A surface crowded with carboxylates is awkward to bind, because each one must keep its water or find a polar partner, while the nonpolar groups between them need covering. Such a site, spread over strands, loops and short helices, was presented by the ferredoxin component of an alkene monooxygenase system from Pseudomonadota. The binder was a nanobody, numbered sequentially along its chain rather than by an antibody scheme. All structures and outcomes here were predicted, not measured.

Target sequence: MNLHAPNAEQDDIEYVDVCAVDDLWDGEMDVFDVGEHEVLLVKHEGRFHAYDGICPHQSVSLVEGHLTEDGVLICKAHEWQFSVEGGQGINPANVCLQSFPLKVEGGRVLIGTEPLPKEGEA

Starting nanobody: EVQLVESGGGLVQAGESLRLSCAASGSISDFRSAGWYRQPPGKQREGVAAIRRDGEIRYAESVKGRFAISKANAKNTVYLQMNSLRPEDTAVYYCKVSDGSKRYWGQGTQVTVSS

Predicted starting complex, target first:
Amino acid sequence: MNLHAPNAEQDDIEYVDVCAVDDLWDGEMDVFDVGEHEVLLVKHEGRFHAYDGICPHQSVSLVEGHLTEDGVLICKAHEWQFSVEGGQGINPANVCLQSFPLKVEGGRVLIGTEPLPKEGEA
Amino acid sequence: EVQLVESGGGLVQAGESLRLSCAASGSISDFRSAGWYRQPPGKQREGVAAIRRDGEIRYAESVKGRFAISKANAKNTVYLQMNSLRPEDTAVYYCKVSDGSKRYWGQGTQVTVSS
Repeated sequence: MNLHAPNAEQDDIEYVDVCAVDDLWDGEMDVFDVGEHEVLLVKHEGRFHAYDGICPHQSVSLVEGHLTEDGVLICKAHEWQFSVEGGQGINPANVCLQSFPLKVEGGRVLIGTEPLPKEGEA
Repeated sequence: EVQLVESGGGLVQAGESLRLSCAASGSISDFRSAGWYRQPPGKQREGVAAIRRDGEIRYAESVKGRFAISKANAKNTVYLQMNSLRPEDTAVYYCKVSDGSKRYWGQGTQVTVSS
């Protein structure tokens, strides 16, 4: 039994203040160092989303890719596509981006240092 | 490493114009975005204008029609033309560039608009 599992006992998520809400314009994305992770922050239709910044295909950074107006994240390498709404793969459909906890407080964007559990994790 | 230096701020009367410049120590043609942000007294920093590498330009609603952002890649400089200034435009103005992984901010230039 691992007595030091990441916050399984408590609802205490450690957050890092990464930027002001207005530091990103709609349709922009950037990566930030959050704990031991590189986390992609995406602003789309006024909402923020946080994912592992490393594309699962070839370990390239998703920030080097493209975000379409319709909310599709496109990886630069082989143009793998993910929905910005939840990170679900579109092409290929059998992958999903790793999500991170995210909240907005007092005009600041905060990202949790530990990733959320990923369903269907390979 | 990129250093950004803003200039062109000052004290002006309402209705006057100022032009801010942001000189970069490196090439700005490779950044995904460049922009201007401001922090009014006692308030949080807010976006003013941005220009993406593909040429798309964005403005805050409060400055549309009065401010114009531009860049000169050969001079590694980003500009903000501010016309019809109002007292509520009073703020420290910051230049920012981003390559997606790193963000570089200038030290800021004060703009004060008196009524």

Every substitution below was in the binder, and every contact partner named belongs to the target.

Trial 1 changed S to T at position 33, A to I at 34 and Y to K at 59. Binder S33 had grazed target E28, Y59 had grazed W25, and A34 had no steady partner. Our model suggested that the set greatly enhanced recognition, and it became the running best. T33 hydrogen-bonded to and packed against E28, while the other positions stayed peripheral and binder S98 lost its bond to target D30. The firmer hold on E28 plausibly helped, though it was not tested alone.

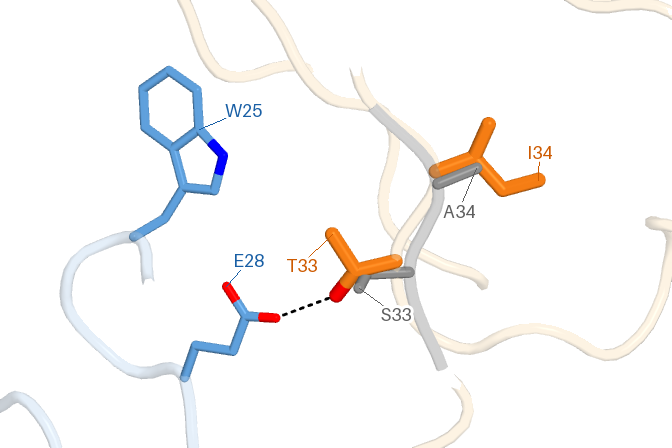
S to T at 33 and A to I at 34 near target W25 and E28, with old side chains gray, new ones orange and target residues blue. Throughout, dashed lines are the polar contacts of just the one model drawn; the discussion ignores those that don't recur across predictions.

Trial 2 changed R to Y at position 32, T to K at 33 and S to Y at 98. Binder R32 had bonded to the target V63 backbone, T33 had held E28, and S98 had brushed D30. The predicted complex appeared far less stable than the running best. No reliable pose emerged, so contacts could not explain the loss.

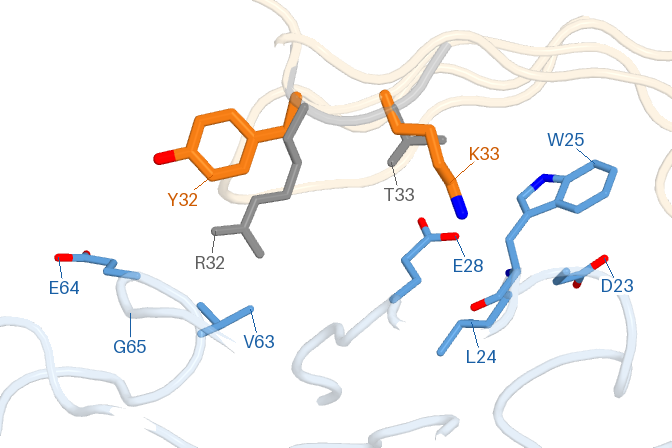
T to K at 33 and R to Y at 32, overlaid on the earlier pose near target E28 and V63.

Trial 3 changed R to Y at position 58, G to N at 100 and S to P at 101. Binder R58 had lain against target W25 and bonded to the D26 backbone, G100 had paired backbones with V31, and S101 had skimmed V31 and V63. Modelled affinity was far lower than before. Y58 still packed on W25, N100 rested on V31, and P101 grazed D33. Both backbone bonds were gone, suggesting that packing did not replace them.

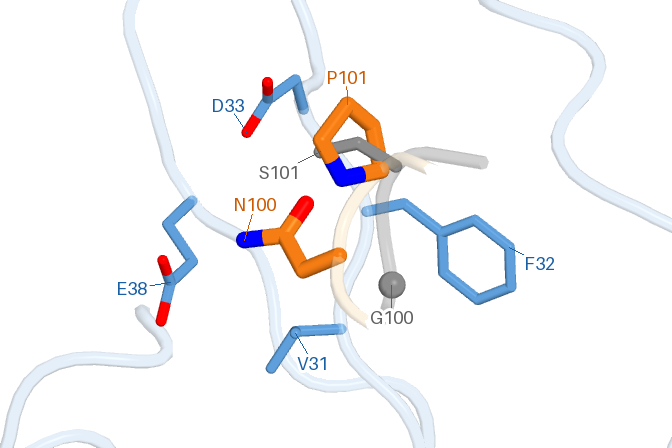
G to N at 100 and S to P at 101 near target V31 and D33, with the old binder overlaid on the new pose.

Trial 4 changed K to R at position 96, G to R at 100 and R to I at 103. Binder K96 had bonded to the target D23 backbone and G100 to that of V31, while R103 had engaged D30, V31 and F32. Our model suggested that these substitutions severely hindered recognition. The variant could not be placed with confidence, leaving the cause open.

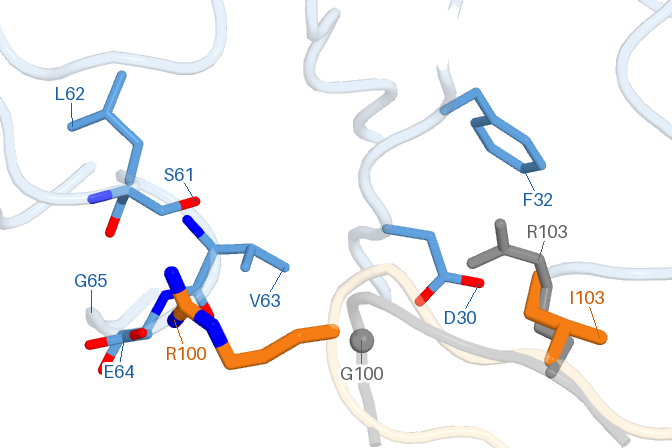
G to R at 100 and R to I at 103, overlaid on the earlier pose near target D30, F32 and V63.

Trial 5 changed R to P at position 32, R to I at 52 and S to D at 98. Binder R32 had bonded to the target backbone at V63 and R52 at D26 and G27, while S98 had brushed D30. The modelled complex appeared far less stable and had no dependable pose. Removing two cations and adding an acid may have suited this acidic surface poorly.

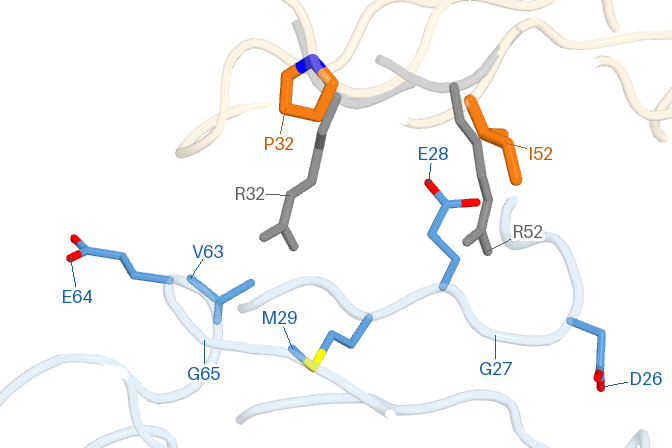
R to I at 52 and R to P at 32, overlaid on the earlier pose near target D26, G27 and V63.

Trial 6 changed D to G at position 30, D to M at 99 and R to V at 103. Neither binder aspartate had a steady partner, whereas R103 had formed a salt bridge with target D30, bonded to the V31 backbone and packed on F32. Predicted affinity was higher than before, and this design became the running best. V103 packed on target D30, while binder G30 and M99 made no steady contact. Binder R32 now paired with target D30, bonded to the M29 backbone and packed on V63, although G100 lost its backbone bond. Shedding two acids may also have eased long-range repulsion.

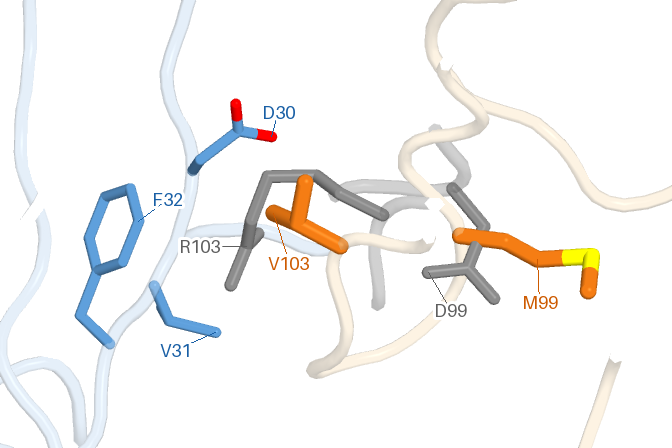
R to V at 103 and D to M at 99, with target D30, V31 and F32.

Trial 7 changed S to A at position 29, T to S at 33 and V to R at 103. Binder S29 had no steady partner, T33 had held target E28, and V103 had rested on D30. Our model suggested that the set hindered recognition. R103 recovered its former contacts, but binder K96 and S98 lost their bonds to target D30, and S33 only grazed E28. Arginine may have displaced other partners of that carboxylate, though the weaker contact with E28 could equally have been responsible.

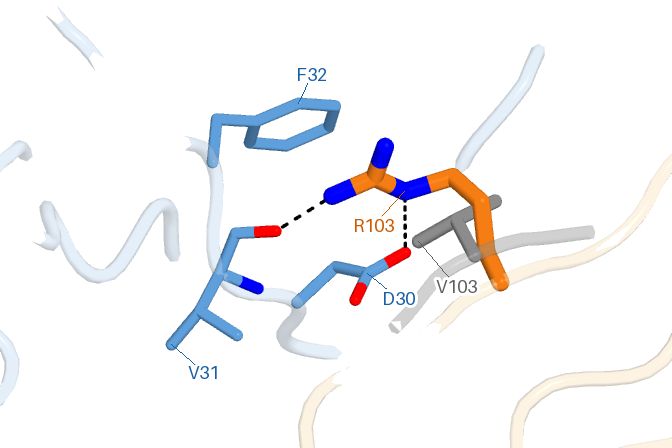
V to R at 103, with target D30, V31 and F32.

Trial 8 changed A to F at position 50, R to V at 58 and S to D at 101. Binder A50 and R58 had packed on target W25, R58 had also bonded to the D26 backbone, and S101 had skimmed V31, E38, S61 and E64. The computed complex appeared far less stable than the running best. No trustworthy pose was found, but crowding at W25 and an acid near glutamates were possible causes.

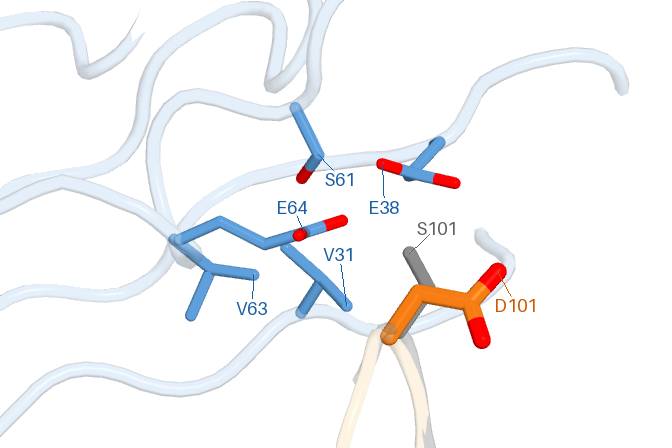
S to D at 101, overlaid on the earlier pose near target V31, E38 and E64.

Trial 9 changed R to Y at position 32, R to K at 52 and G to L at 100. Binder R32 had engaged target M29, D30 and V63, R52 had grazed G27 and E28, and G100 had grazed V63. The model left affinity far lower than before. Y32 kept only the packing on V63, K52 had no steady partner, and L100 lay against E64. Binder T33 also released E28, so lost polar contacts probably contributed.

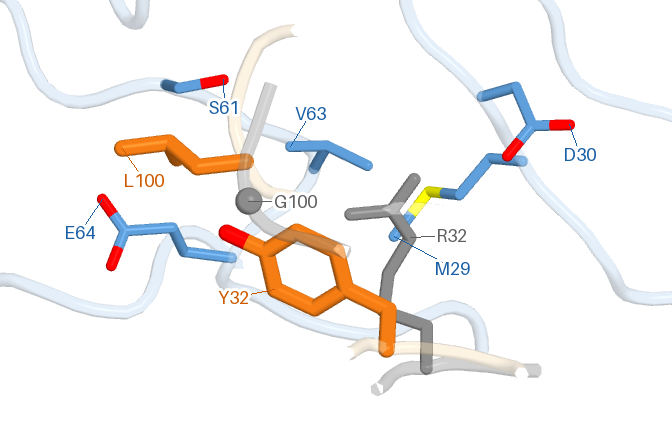
R to Y at 32 and G to L at 100, with target M29, D30, V63 and E64.

Trial 10 changed T to G at position 33, K to R at 96 and S to T at 101. Binder T33 had held target E28, K96 had bound both D30 and the D23 backbone, and S101 had lightly touched V31 and nearby residues. Our model suggested that recognition suffered greatly. T101 packed on V31 and R96 kept the salt bridge, but G33 touched nothing steadily and the D23 bond disappeared. Binder Y37, S98 and V103 lost contacts too, suggesting a general loosening.

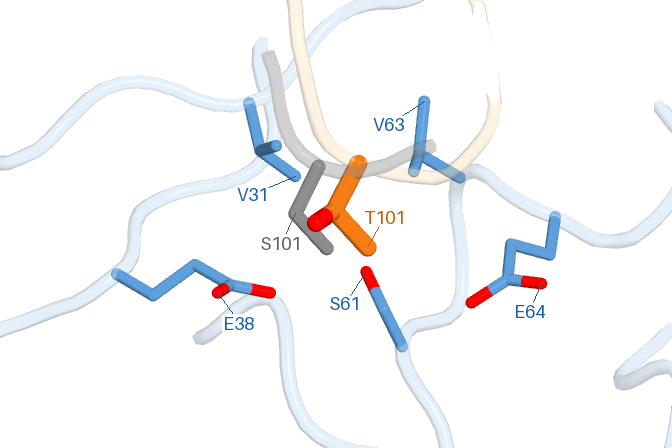
S to T at 101, with target V31, E38 and E64.

Trial 11 changed R to W at position 32, A to W at 50 and K to Y at 96. Binder R32 and K96 had both formed salt bridges with target D30, and A50 had packed on W25. The predicted complex appeared far less stable, with no credible pose. The aromatics may have been too bulky, and none could balance the charge of target D30.

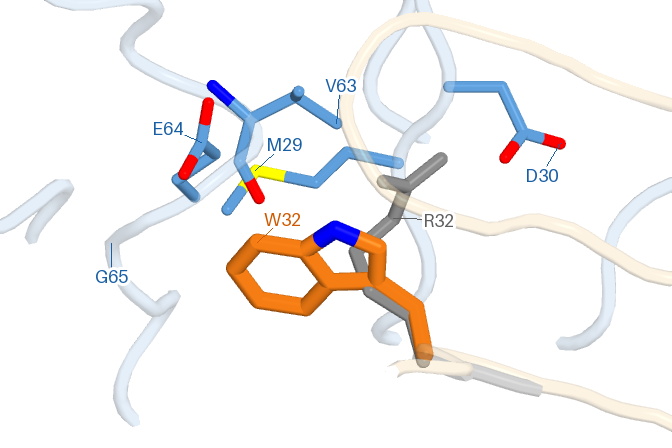
R to W at 32, overlaid on the earlier pose near target M29, D30 and V63.

Trial 12 changed K to H at position 96 and V to L at 103. Binder K96 had linked target D23 and D30, and V103 had packed on the latter. Modelled affinity fell far below that of the running best, and the pose was uncertain. Histidine, shorter and mostly neutral, was probably a poor stand-in for lysine, although leucine could also have interfered.

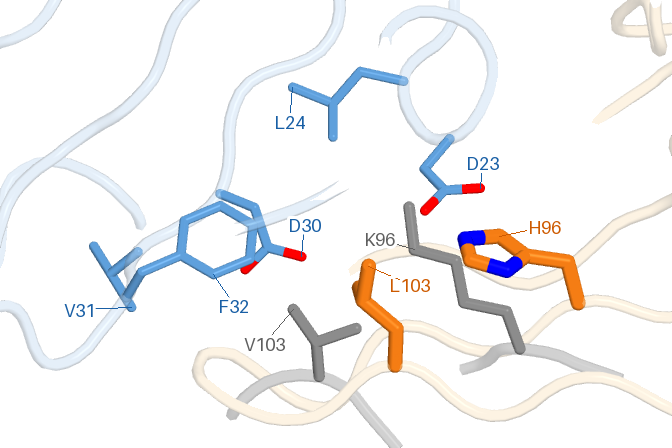
V to L at 103 and K to H at 96, with target D23, D30 and F32.

Trial 13 changed A to L at position 50, R to Y at 52 and R to L at 58. Binder A50 and R58 had contacted target W25, R58 had bonded to the D26 backbone, and R52 had grazed G27 and E28. Our model suggested that the set strongly hindered recognition. No convincing pose emerged, but the loop around W25 may have needed polar partners as well as nonpolar cover.

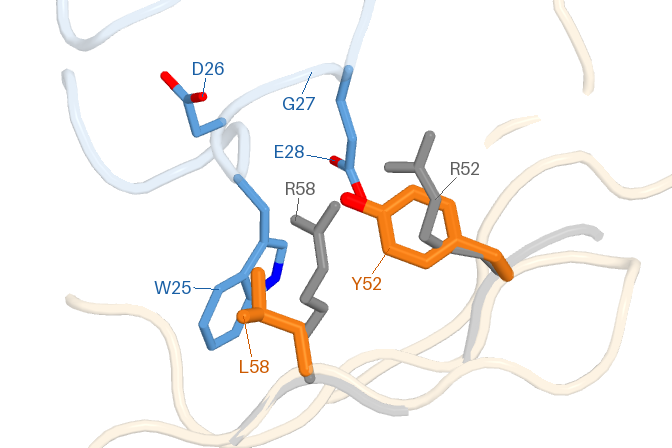
R to L at 58 and R to Y at 52, overlaid on the earlier pose near target W25, D26, G27 and E28.

Trial 14 changed R to Y at position 32 and T to K at 33. Binder R32 had engaged target M29, D30 and V63, and T33 had held E28. The predicted complex appeared more stable, and this design became the running best. In a shifted pose, K33 formed salt bridges with target E28 and D30 and bonded to the M29 backbone. Y32 packed on D30, V31 and V63 and hydrogen-bonded to D30 and the V31 backbone. Lysine apparently took over the charge pairing that tyrosine could not provide. The same pair had fared badly in trial 2, which implicated either the accompanying Y98 or the absence of the trial 6 substitutions.

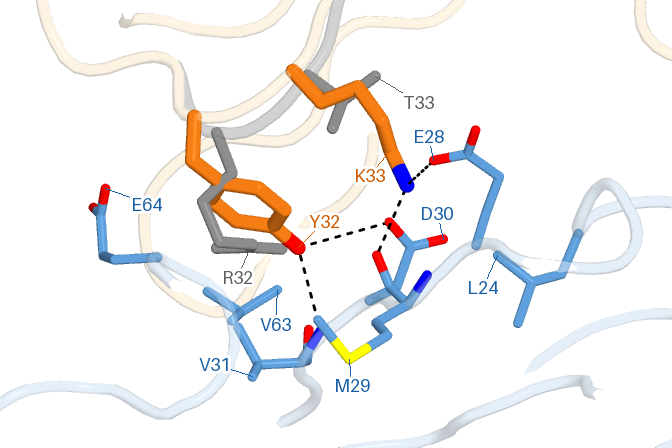
R to Y at 32 and T to K at 33 near target E28, D30 and V63, with the old binder overlaid on the new pose.

Trial 15 changed Y to I at position 32 and S to D at both 98 and 101. Binder Y32 had contacted target D30, V31 and V63, S98 had bonded to D30, and S101 had bonded to D33 while packing on V31, F32 and E38. Predicted affinity was far lower than before. The pose was unresolved, but replacing hydroxyl groups with acids beside target carboxylates would be expected to cause repulsion.

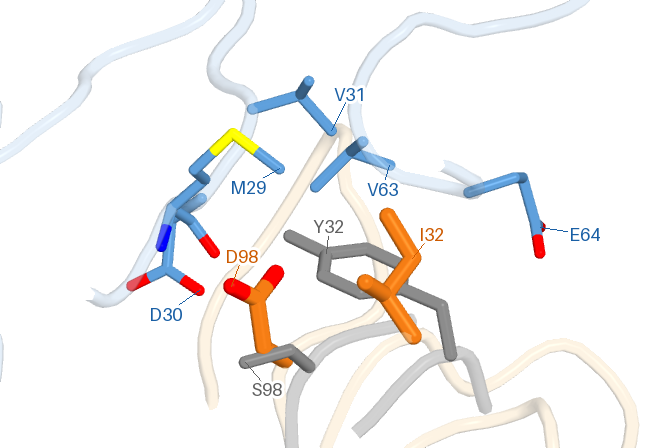
Y to I at 32 and S to D at 98, overlaid on the earlier pose near target D30, V31 and V63.

Trial 16 changed R to L at position 58, S to R at 98 and S to D at 101. Binder R58 had packed on target W25, bonded to the D26 backbone and paired with E28, while S98 and S101 had bonded to D30 and D33, respectively. Our model suggested that the set greatly hindered recognition, and it gave no reliable pose. Net charge fell only a little, so the placement and size of the side chains may have mattered more.

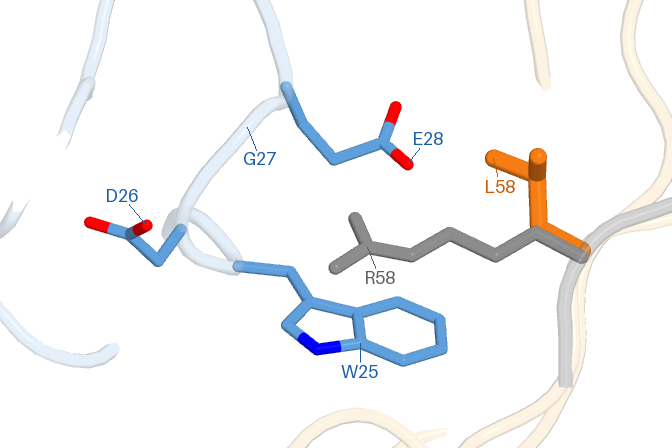
R to L at 58, overlaid on the earlier pose near target W25, D26 and E28.

The best design overall came from trial 14 and retained the substitutions of trials 1 and 6, apart from T33. It had a confidently modelled interface and was predicted to bind far better than the starting nanobody.

Final nanobody: EVQLVESGGGLVQAGESLRLSCAASGSISGFYKIGWYRQPPGKQREGVAAIRRDGEIRKAESVKGRFAISKANAKNTVYLQMNSLRPEDTAVYYCKVSMGSKVYWGQGTQVTVSS

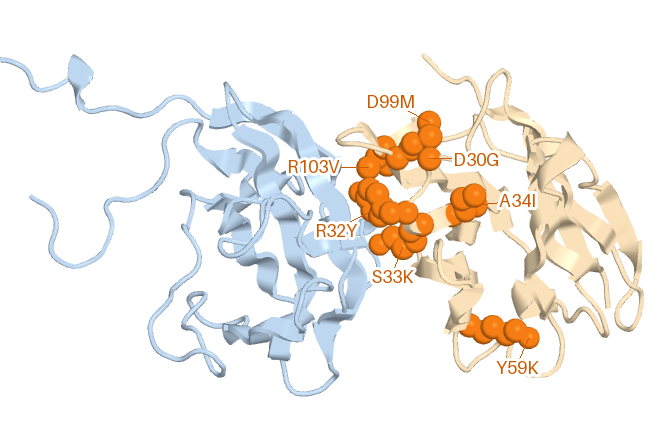
The final complex, with the target pale blue, the binder pale orange and side chains that differ from the start as orange spheres.

The predictions favored cations placed to meet the target's acids: binder K33 at E28 and D30, K96 at D30 and the D23 backbone, R45 at D23, R53 at E64, and R58 at E28 while also covering W25. Binder R52 bonded to the target backbone at E64 and G65. Aromatic packing came from binder Y32, paired with K33, over target V31 and V63, and from framework Y37 and W105 around target D23. Small side chains were favored at binder positions 98, 100, 101 and 103, with serines donating hydrogen bonds to target D30 and D33 and valine resting on D30 and F32. Because substitutions always came in groups, the cautions apply to combinations. The predictions disfavored sets that put acids at 98 or 101, added bulk at 50 or 100, or replaced R52, R58 or K96, even with another cation.